Student: The target is a bacterial [ribosomal protein bS18]-alanine N-acetyltransferase: MHESDIPEVLEIERMSFTTPWSEAVFYNEIYRPFSITRVAFAGEKLVGYICANQIIDEGHILNLAVHPDYRRRSIASTLVEGILKELKDCECRVLYLEVRISNHAARKLYEGFGFKVVGIRKCYYVSPIEDAVIMMLEM

The starting design is a 65-residue minibinder: EPDYDELPGLSEETKATYKLIQALNRRYKALLADKSADPAEIEATRNELFRVVYEERRRFVGIEV

Folding the sequences together gives this model.
């Protein structure tokens, strides 16, 4: 992800989340220590992105979104596969993420990669207030 | 490492935090390379690095918990 991608990333972010990350958050994430940011294109159109990091041997997926008109084309799976390859090449041992407990599509996607539910964060999300499941992949 | 002072989109607080994280990482790597390093100092530096990164993330993305 480059600074020049941020306008297209923000368009997708605002369509995808009720509490979208700001321009400043994406700018910071590009330069944040240990950050791993990737974008996906369909032709010349930016259609998805993933933000992750790795601190020593622990990884986290912080954000994953695909443009609504380009969903169900395996773009999200391709972005996750790319992060998993990067983390494996850097000897990551565990990978964590949070999802809304009601987000069955995302949970099914991550379960397909071998992620398992390992906990719950009560009232983690807002707009609406909702619990998160914590998912973990041992690598 | 980026030169954080040349990134005008970062606040002064963010620049300071990212410099701290990079300094802790350099210290951690130096301790791992030192065969005479105290294991307790290695663990304390590791824990401080995790602490600073996770507190920076919470503060930056707000209280979305």

How does it sit?

Tutor: The structures and outcomes here all come from computation, and none is a laboratory measurement. The binder's opening loop lies against target Tyr27, Asn28 and Tyr31. Its first helix covers target Pro33 and Phe34, and its second runs past target Ile55, Ile56, Glu58 and Arg32.

Student: Binder Tyr18, in the first helix, hydrogen-bonds to the target's Asn28 backbone and touches its Tyr31, Arg32 and Pro33. Would Tyr18Arg make a stronger or weaker predicted binder?

Tutor: Far weaker, as predicted. Arginine keeps the backbone bond and adds another to target Asn28, but loses target Tyr31 and sits near target Arg32. Charge repulsion and lost ring packing probably outweigh the added bond.

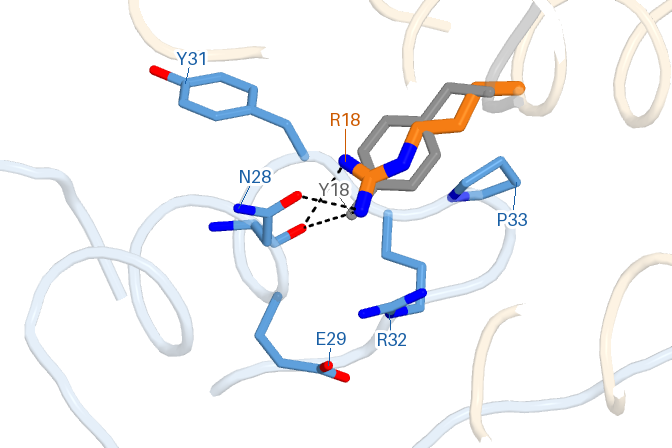
Tyr18Arg, with the old side chain gray, the new one orange, and target Asn28, Tyr31, Arg32 and Pro33 blue. Only one of the repeated predictions is pictured each time, with dashes for its possible hydrogen bonds; the text follows the consensus of the predictions, so the two can differ.

Student: Binder Leu7, in the opening loop, touches target Tyr31, and first-helix Gln22 touches target Pro33. How would modelled affinity compare with Leu7Met/Gln22Arg?

Tutor: Roughly unchanged in the model. Both replacements keep those partners, plausibly because their flexible chains offer similar packing.

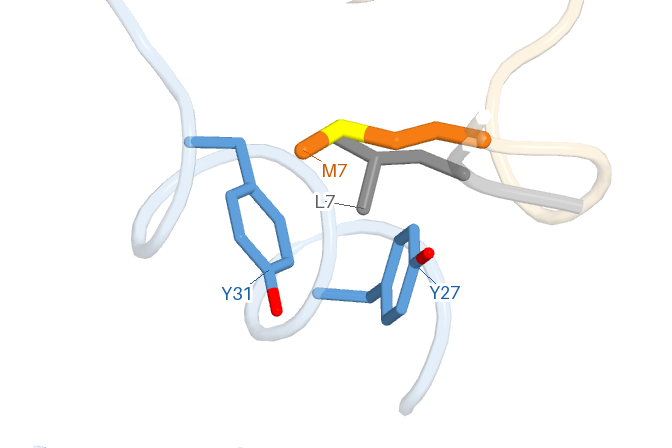
Leu7Met beside target Tyr27 and Tyr31.

Student: In the binder's second helix, Arg46 touches target Ile56 and forms a salt bridge with target Asp57. Up, down or flat: what does Arg46Lys do to predicted binding?

Tutor: Flat. Lysine keeps the packing and loses the bridge, which therefore seems dispensable.

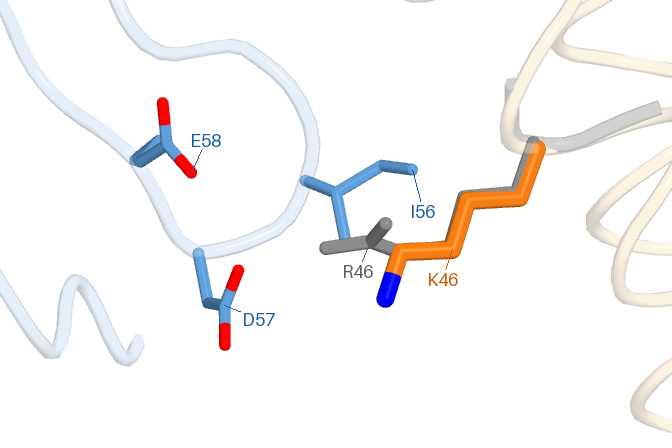
Arg46Lys beside target Ile56, Asp57 and Glu58.

Student: Binder Tyr18 bonds to the target's Asn28 backbone, and second-helix Glu56 pairs with target Arg32. Is Tyr18Phe/Glu56Gln predicted to weaken or strengthen binding?

Tutor: Neither; it's steady. Both polar links go, but phenylalanine rests against target Asn28, Tyr31, Arg32 and Pro33. Ring packing may be enough here.

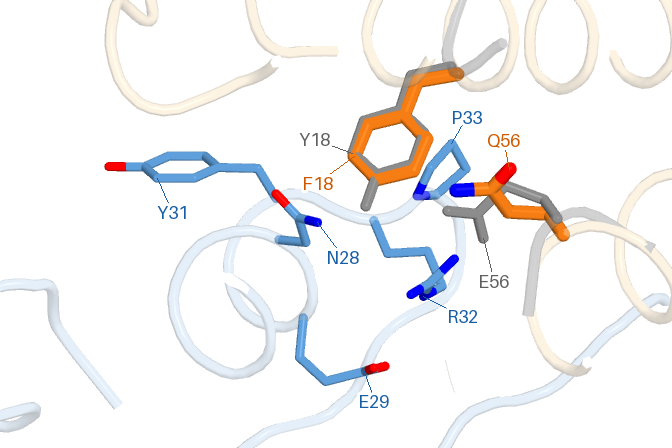
Tyr18Phe/Glu56Gln near target Asn28, Tyr31, Arg32 and Pro33.

Student: Binder Phe50, in the second helix, lies against target Ile55, Ile56 and Glu58. True or false: Phe50Tyr is predicted to outperform the running best.

Tutor: False, they tie. The ring keeps its partners, and the hydroxyl bonds to target Asp57 without evident benefit, perhaps because water would serve those groups equally well.

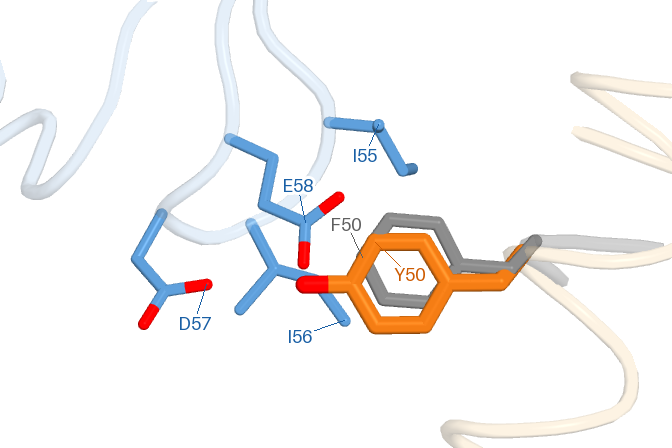
Phe50Tyr beside target Ile55, Ile56, Asp57 and Glu58.

Student: In the binder's loops, Gly9 bonds through its backbone to target Tyr27, and Glu64 grazes target Thr19. Is Gly9Lys/Glu64Pro harmful or helpful to the modelled complex?

Tutor: Helpful, and this candidate replaces the start as the running best. Lysine lies against target Tyr27 in place of the backbone bond, while proline brushes target Leu62 and Tyr125. Added packing or a stiffer tail could explain it, but neither edit is tried alone.

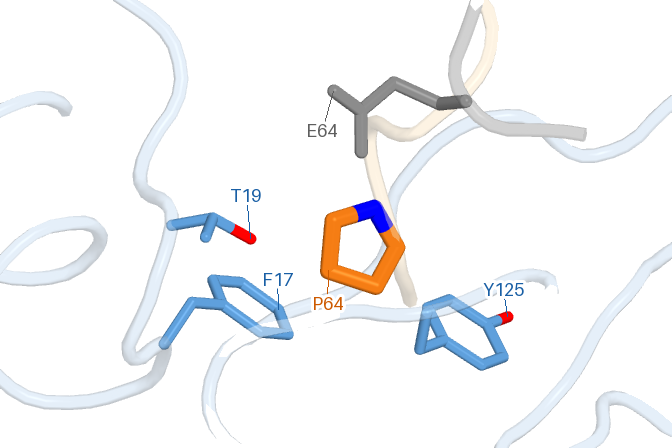
Glu64Pro near target Phe17, Thr19 and Tyr125, with the old binder laid onto the new pose.

Student: Binder Tyr18 still bonds to target Asn28, and second-helix Phe60 touches target Val25 and Arg32. With Tyr18Phe/Phe60Met, would you expect a stronger or weaker binder?

Tutor: Neither; predicted binding is comparable. Binder Phe18 keeps the ring contacts, while Met60 only skims target Val25, Asn28 and Arg32. That looser fit seems tolerated here.

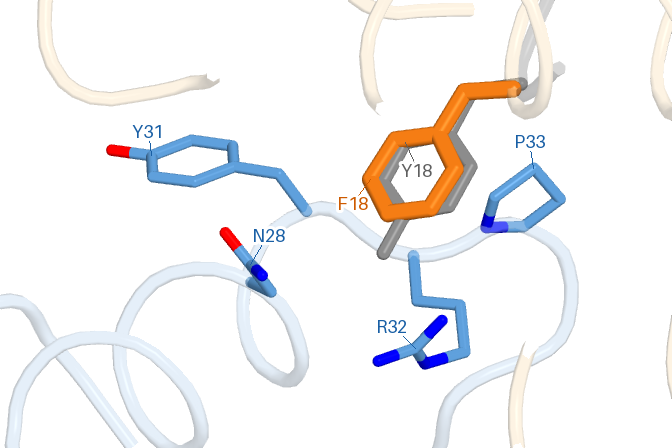
Tyr18Phe beside target Asn28, Tyr31, Arg32 and Pro33.

Student: Binder Asn25 and Leu49, one on each helix, share target Phe34, and the leucine also reaches target Ile56. Imagine Asn25Asp/Leu49Val: how would computed affinity compare?

Tutor: It is computed to be about the same. Both keep their partners, perhaps because aspartate resembles asparagine in shape and valine remains hydrophobic. Binder Tyr18 and Tyr54 lose hydrogen bonds, while some packing appears elsewhere.

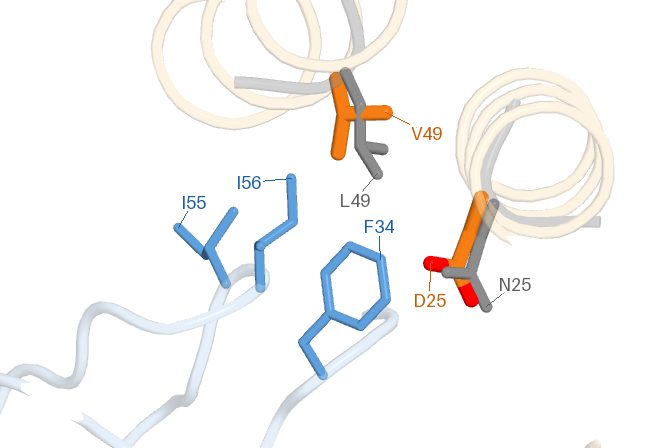
Asn25Asp/Leu49Val near target Phe34, Ile55 and Ile56.

Student: Binder Leu7 touches target Tyr31, and binder Phe60 touches target Val25 and Arg32. Does Leu7Gly/Phe60Ala send predicted binding up, down or leave it flat?

Tutor: Down, by a lot. Glycine has no stable contact, alanine hardly reaches target Val25, and binder Pro2 also leaves target Tyr31. Lost hydrophobic surface is the likely cause, though the blame cannot be divided between the edits.

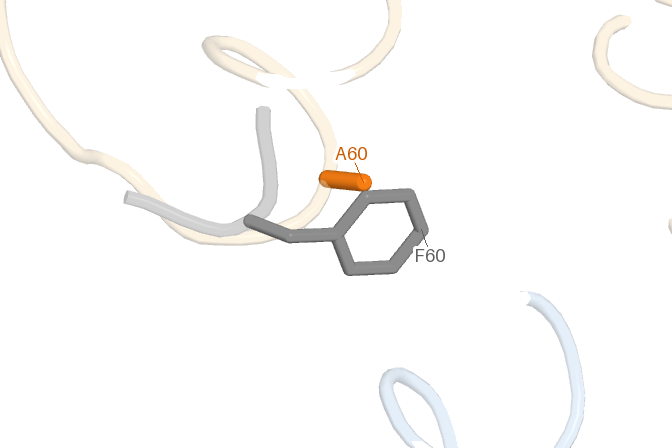
Phe60Ala, with the old binder laid onto the new pose and no target residue close enough to draw.

Student: Binder Tyr28, in the first helix, rests on target Ile56. Does Tyr28His weaken or strengthen modelled binding?

Tutor: Neither; it holds steady. Histidine touches the same isoleucine, so a smaller ring apparently suffices.

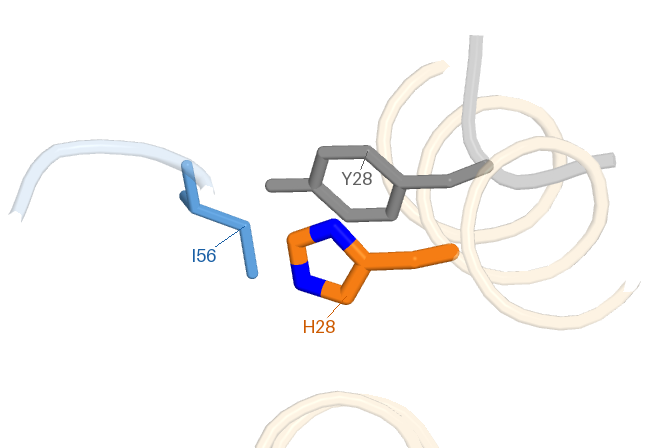
Tyr28His beside target Ile56.

Student: Binder Tyr18 has its bond to the target's Asn28 backbone. True or false: Tyr18Phe alone would beat the running best in predicted binding.

Tutor: False, the two would tie. The bond disappears while the ring stays against target Tyr31, Arg32 and Pro33. Set beside the arginine result, this suggests the uncharged ring matters more than its hydroxyl.

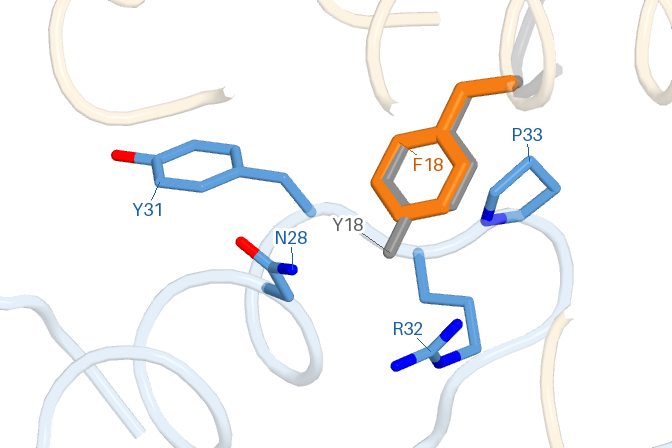
Tyr18Phe among target Asn28, Tyr31, Arg32 and Pro33.

Student: Binder Tyr54, in the second helix, hydrogen-bonds to target Glu58 and touches target His60. Is Tyr54Arg harmful or helpful?

Tutor: Roughly neutral in the prediction. Arginine forms a salt bridge with target Glu58 and loses the histidine contact, apparently an even trade.

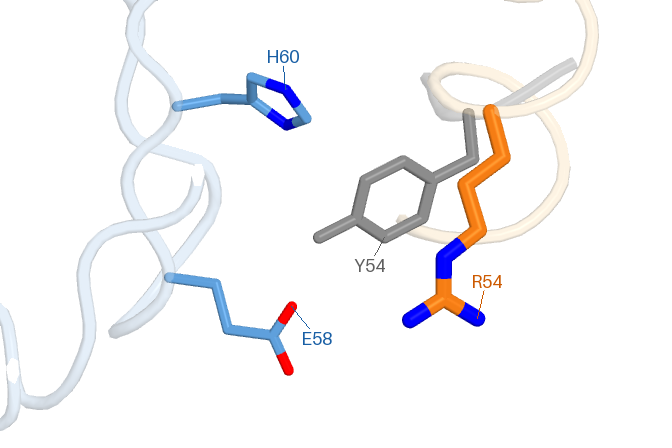
Tyr54Arg beside target Glu58 and His60.

Student: Binder Arg57, in the second helix, touches target His60 and Leu62, and the binder's terminal Val65 touches target Leu62 and Asn63. Would Arg57Gln/Val65Asn give a stronger or weaker predicted binder?

Tutor: Stronger by prediction, so both edits join the running best. Glutamine keeps target Leu62 and hydrogen-bonds to target Asn53. Asparagine touches target Phe17 and bonds to target Glu13 and the Thr19 backbone, while its own backbone pairs with that of target Leu62. Binder Ile63 also gains a backbone bond to target Trp21. The amides, which both donate and accept hydrogen bonds, probably anchor this end, though their separate shares are unknown.

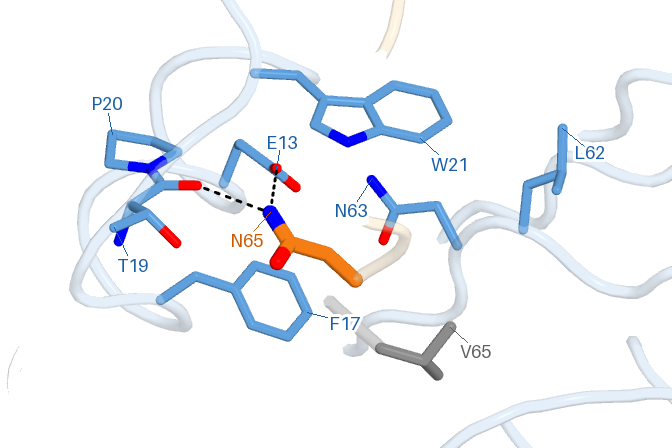
Val65Asn among target Glu13, Phe17, Thr19, Trp21 and Leu62.

Student: Binder Asn25 touches target Phe34, and binder Phe60 now lies on target Ala24, Val25 and Asn28. If only Asn25Leu/Phe60Met differed from the running best, how would expected affinity compare?

Tutor: It is expected to be lower. Leucine keeps target Phe34, but methionine makes only glancing contacts. Losing the ring may matter, yet Phe60Met was tolerated in an earlier pairing, so the leucine or the changed surroundings could be responsible.

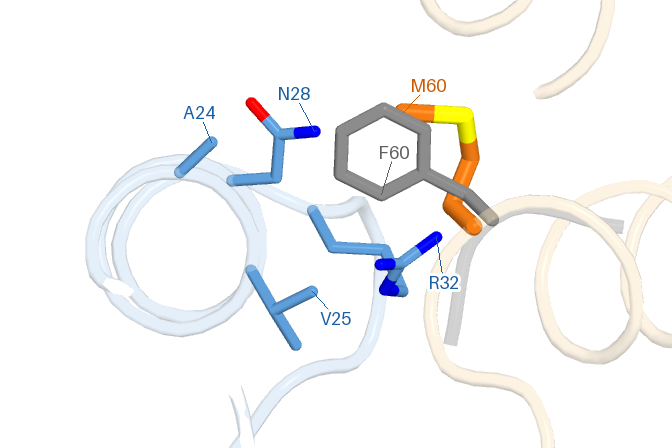
Phe60Met near target Ala24, Val25, Asn28 and Arg32.

Student: Binder Arg46 pairs with target Asp57, and binder Phe50 covers target Ile55, Ile56 and Glu58. Up, down or flat for predicted binding with Arg46Lys/Phe50Met?

Tutor: Flat. The salt bridge goes and methionine misses target Ile55, but both replacements still touch target Ile56, which may preserve enough packing.

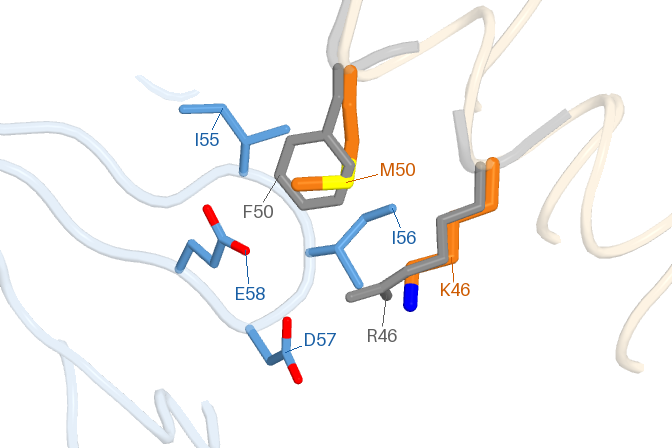
Arg46Lys/Phe50Met beside target Ile55, Ile56, Asp57 and Glu58.

Student: Binder Val53, in the second helix, touches target Phe34 and Ile55. Does Val53Phe weaken or strengthen computed binding?

Tutor: It strengthens computed binding and is carried into the running best. The ring keeps both partners and also reaches target Arg32 and Asn53, while binder Leu49 gains target Ile55. It probably fills space that valine leaves open.

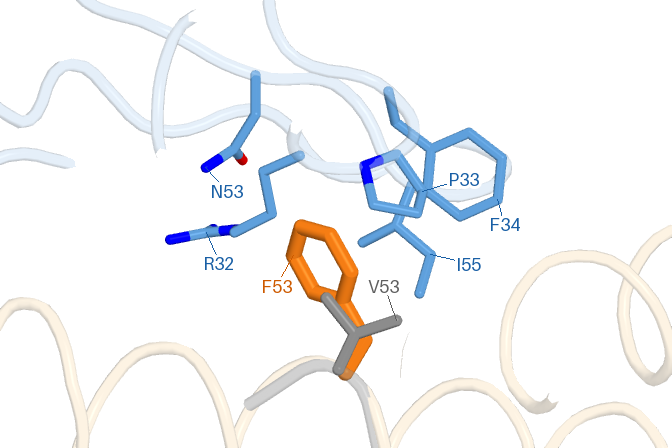
Val53Phe among target Arg32, Phe34, Asn53 and Ile55.

Student: Binder Leu10, in the opening loop, lies against target Tyr27 and Asn28. True or false: Leu10His is predicted to outperform the running best.

Tutor: False, it falls far behind. Histidine bonds to target Asn28 and touches target Tyr31 but leaves target Tyr27, and binder Tyr18 loses its backbone bond and its contact with target Tyr31. A polar ring seems to disrupt a cluster that leucine fits.

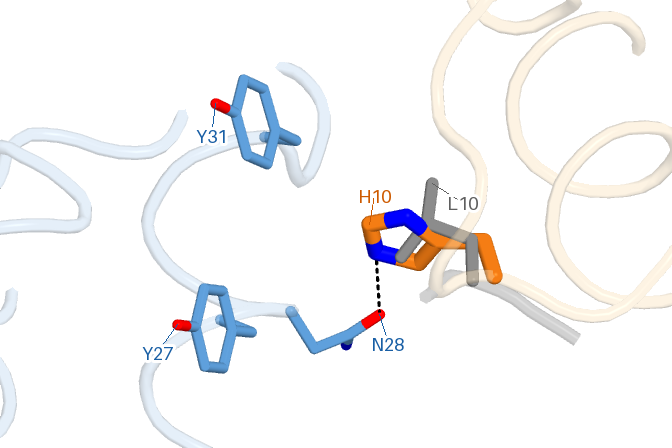
Leu10His beside target Tyr27, Asn28 and Tyr31.

Student: Binder Leu7 and Asn25 touch target Tyr31 and Phe34, respectively. Is Leu7Tyr/Asn25Val harmful or helpful to the modelled complex?

Tutor: Harmful. Both keep their partners, so their own contacts don't explain it. Elsewhere, binder Pro2, Arg46 and Phe53 lose packing against target Tyr31, Ile56 and Phe34, respectively, hinting at a shifted fit that either edit could cause.

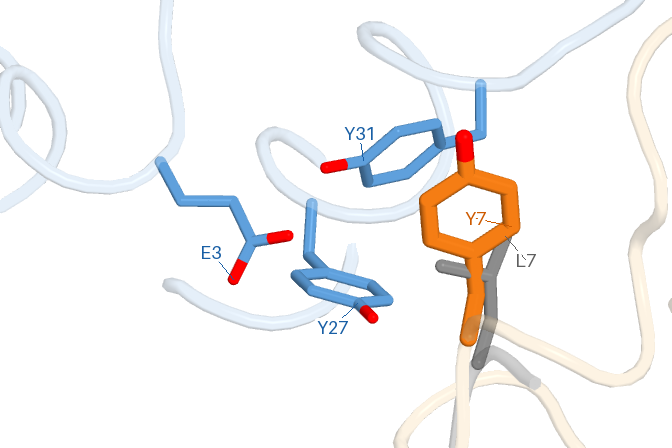
Leu7Tyr near target Glu3, Tyr27 and Tyr31.

Student: Which candidate is best overall?

Tutor: The one carrying Gly9Lys/Val53Phe/Arg57Gln/Glu64Pro/Val65Asn: EPDYDELPKLSEETKATYKLIQALNRRYKALLADKSADPAEIEATRNELFRVFYEEQRRFVGIPN

It is predicted to bind far better than the start. Its interface is modelled with confidence, and there binder Lys9 also forms a salt bridge with target Glu23.

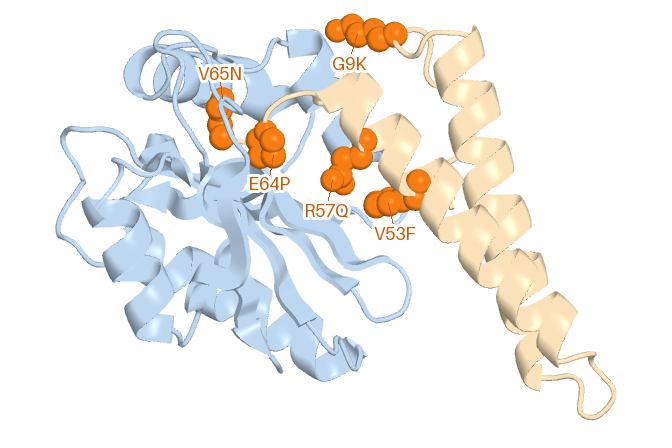
The whole final complex, with the target pale blue, the binder pale orange and side chains that differ from the start as orange spheres.

Student: What does this target want from a binder?

Tutor: The predictions favor hydrophobic cover for target Tyr27, Tyr31 and Pro33, supplied by leucine at binder position 10, tyrosine or phenylalanine at 18, and leucine or methionine at 7. Against target Phe34, Ile55 and Ile56, they favor phenylalanine at binder position 53, with some freedom among hydrophobic side chains at 49 and 50. They also favor two pairs on the binder: Lys9 with Pro64, and the hydrogen-bonding amides Gln57 with Asn65. The salt bridges from binder positions 46 and 56 appear optional.

On the binder, they argue against arginine at 18, histidine at 10, and stripping 7 and 60 of their bulk together. Less certainly, since those edits come paired, they favor keeping Phe60 and a small polar residue at 25, and avoiding tyrosine at 7.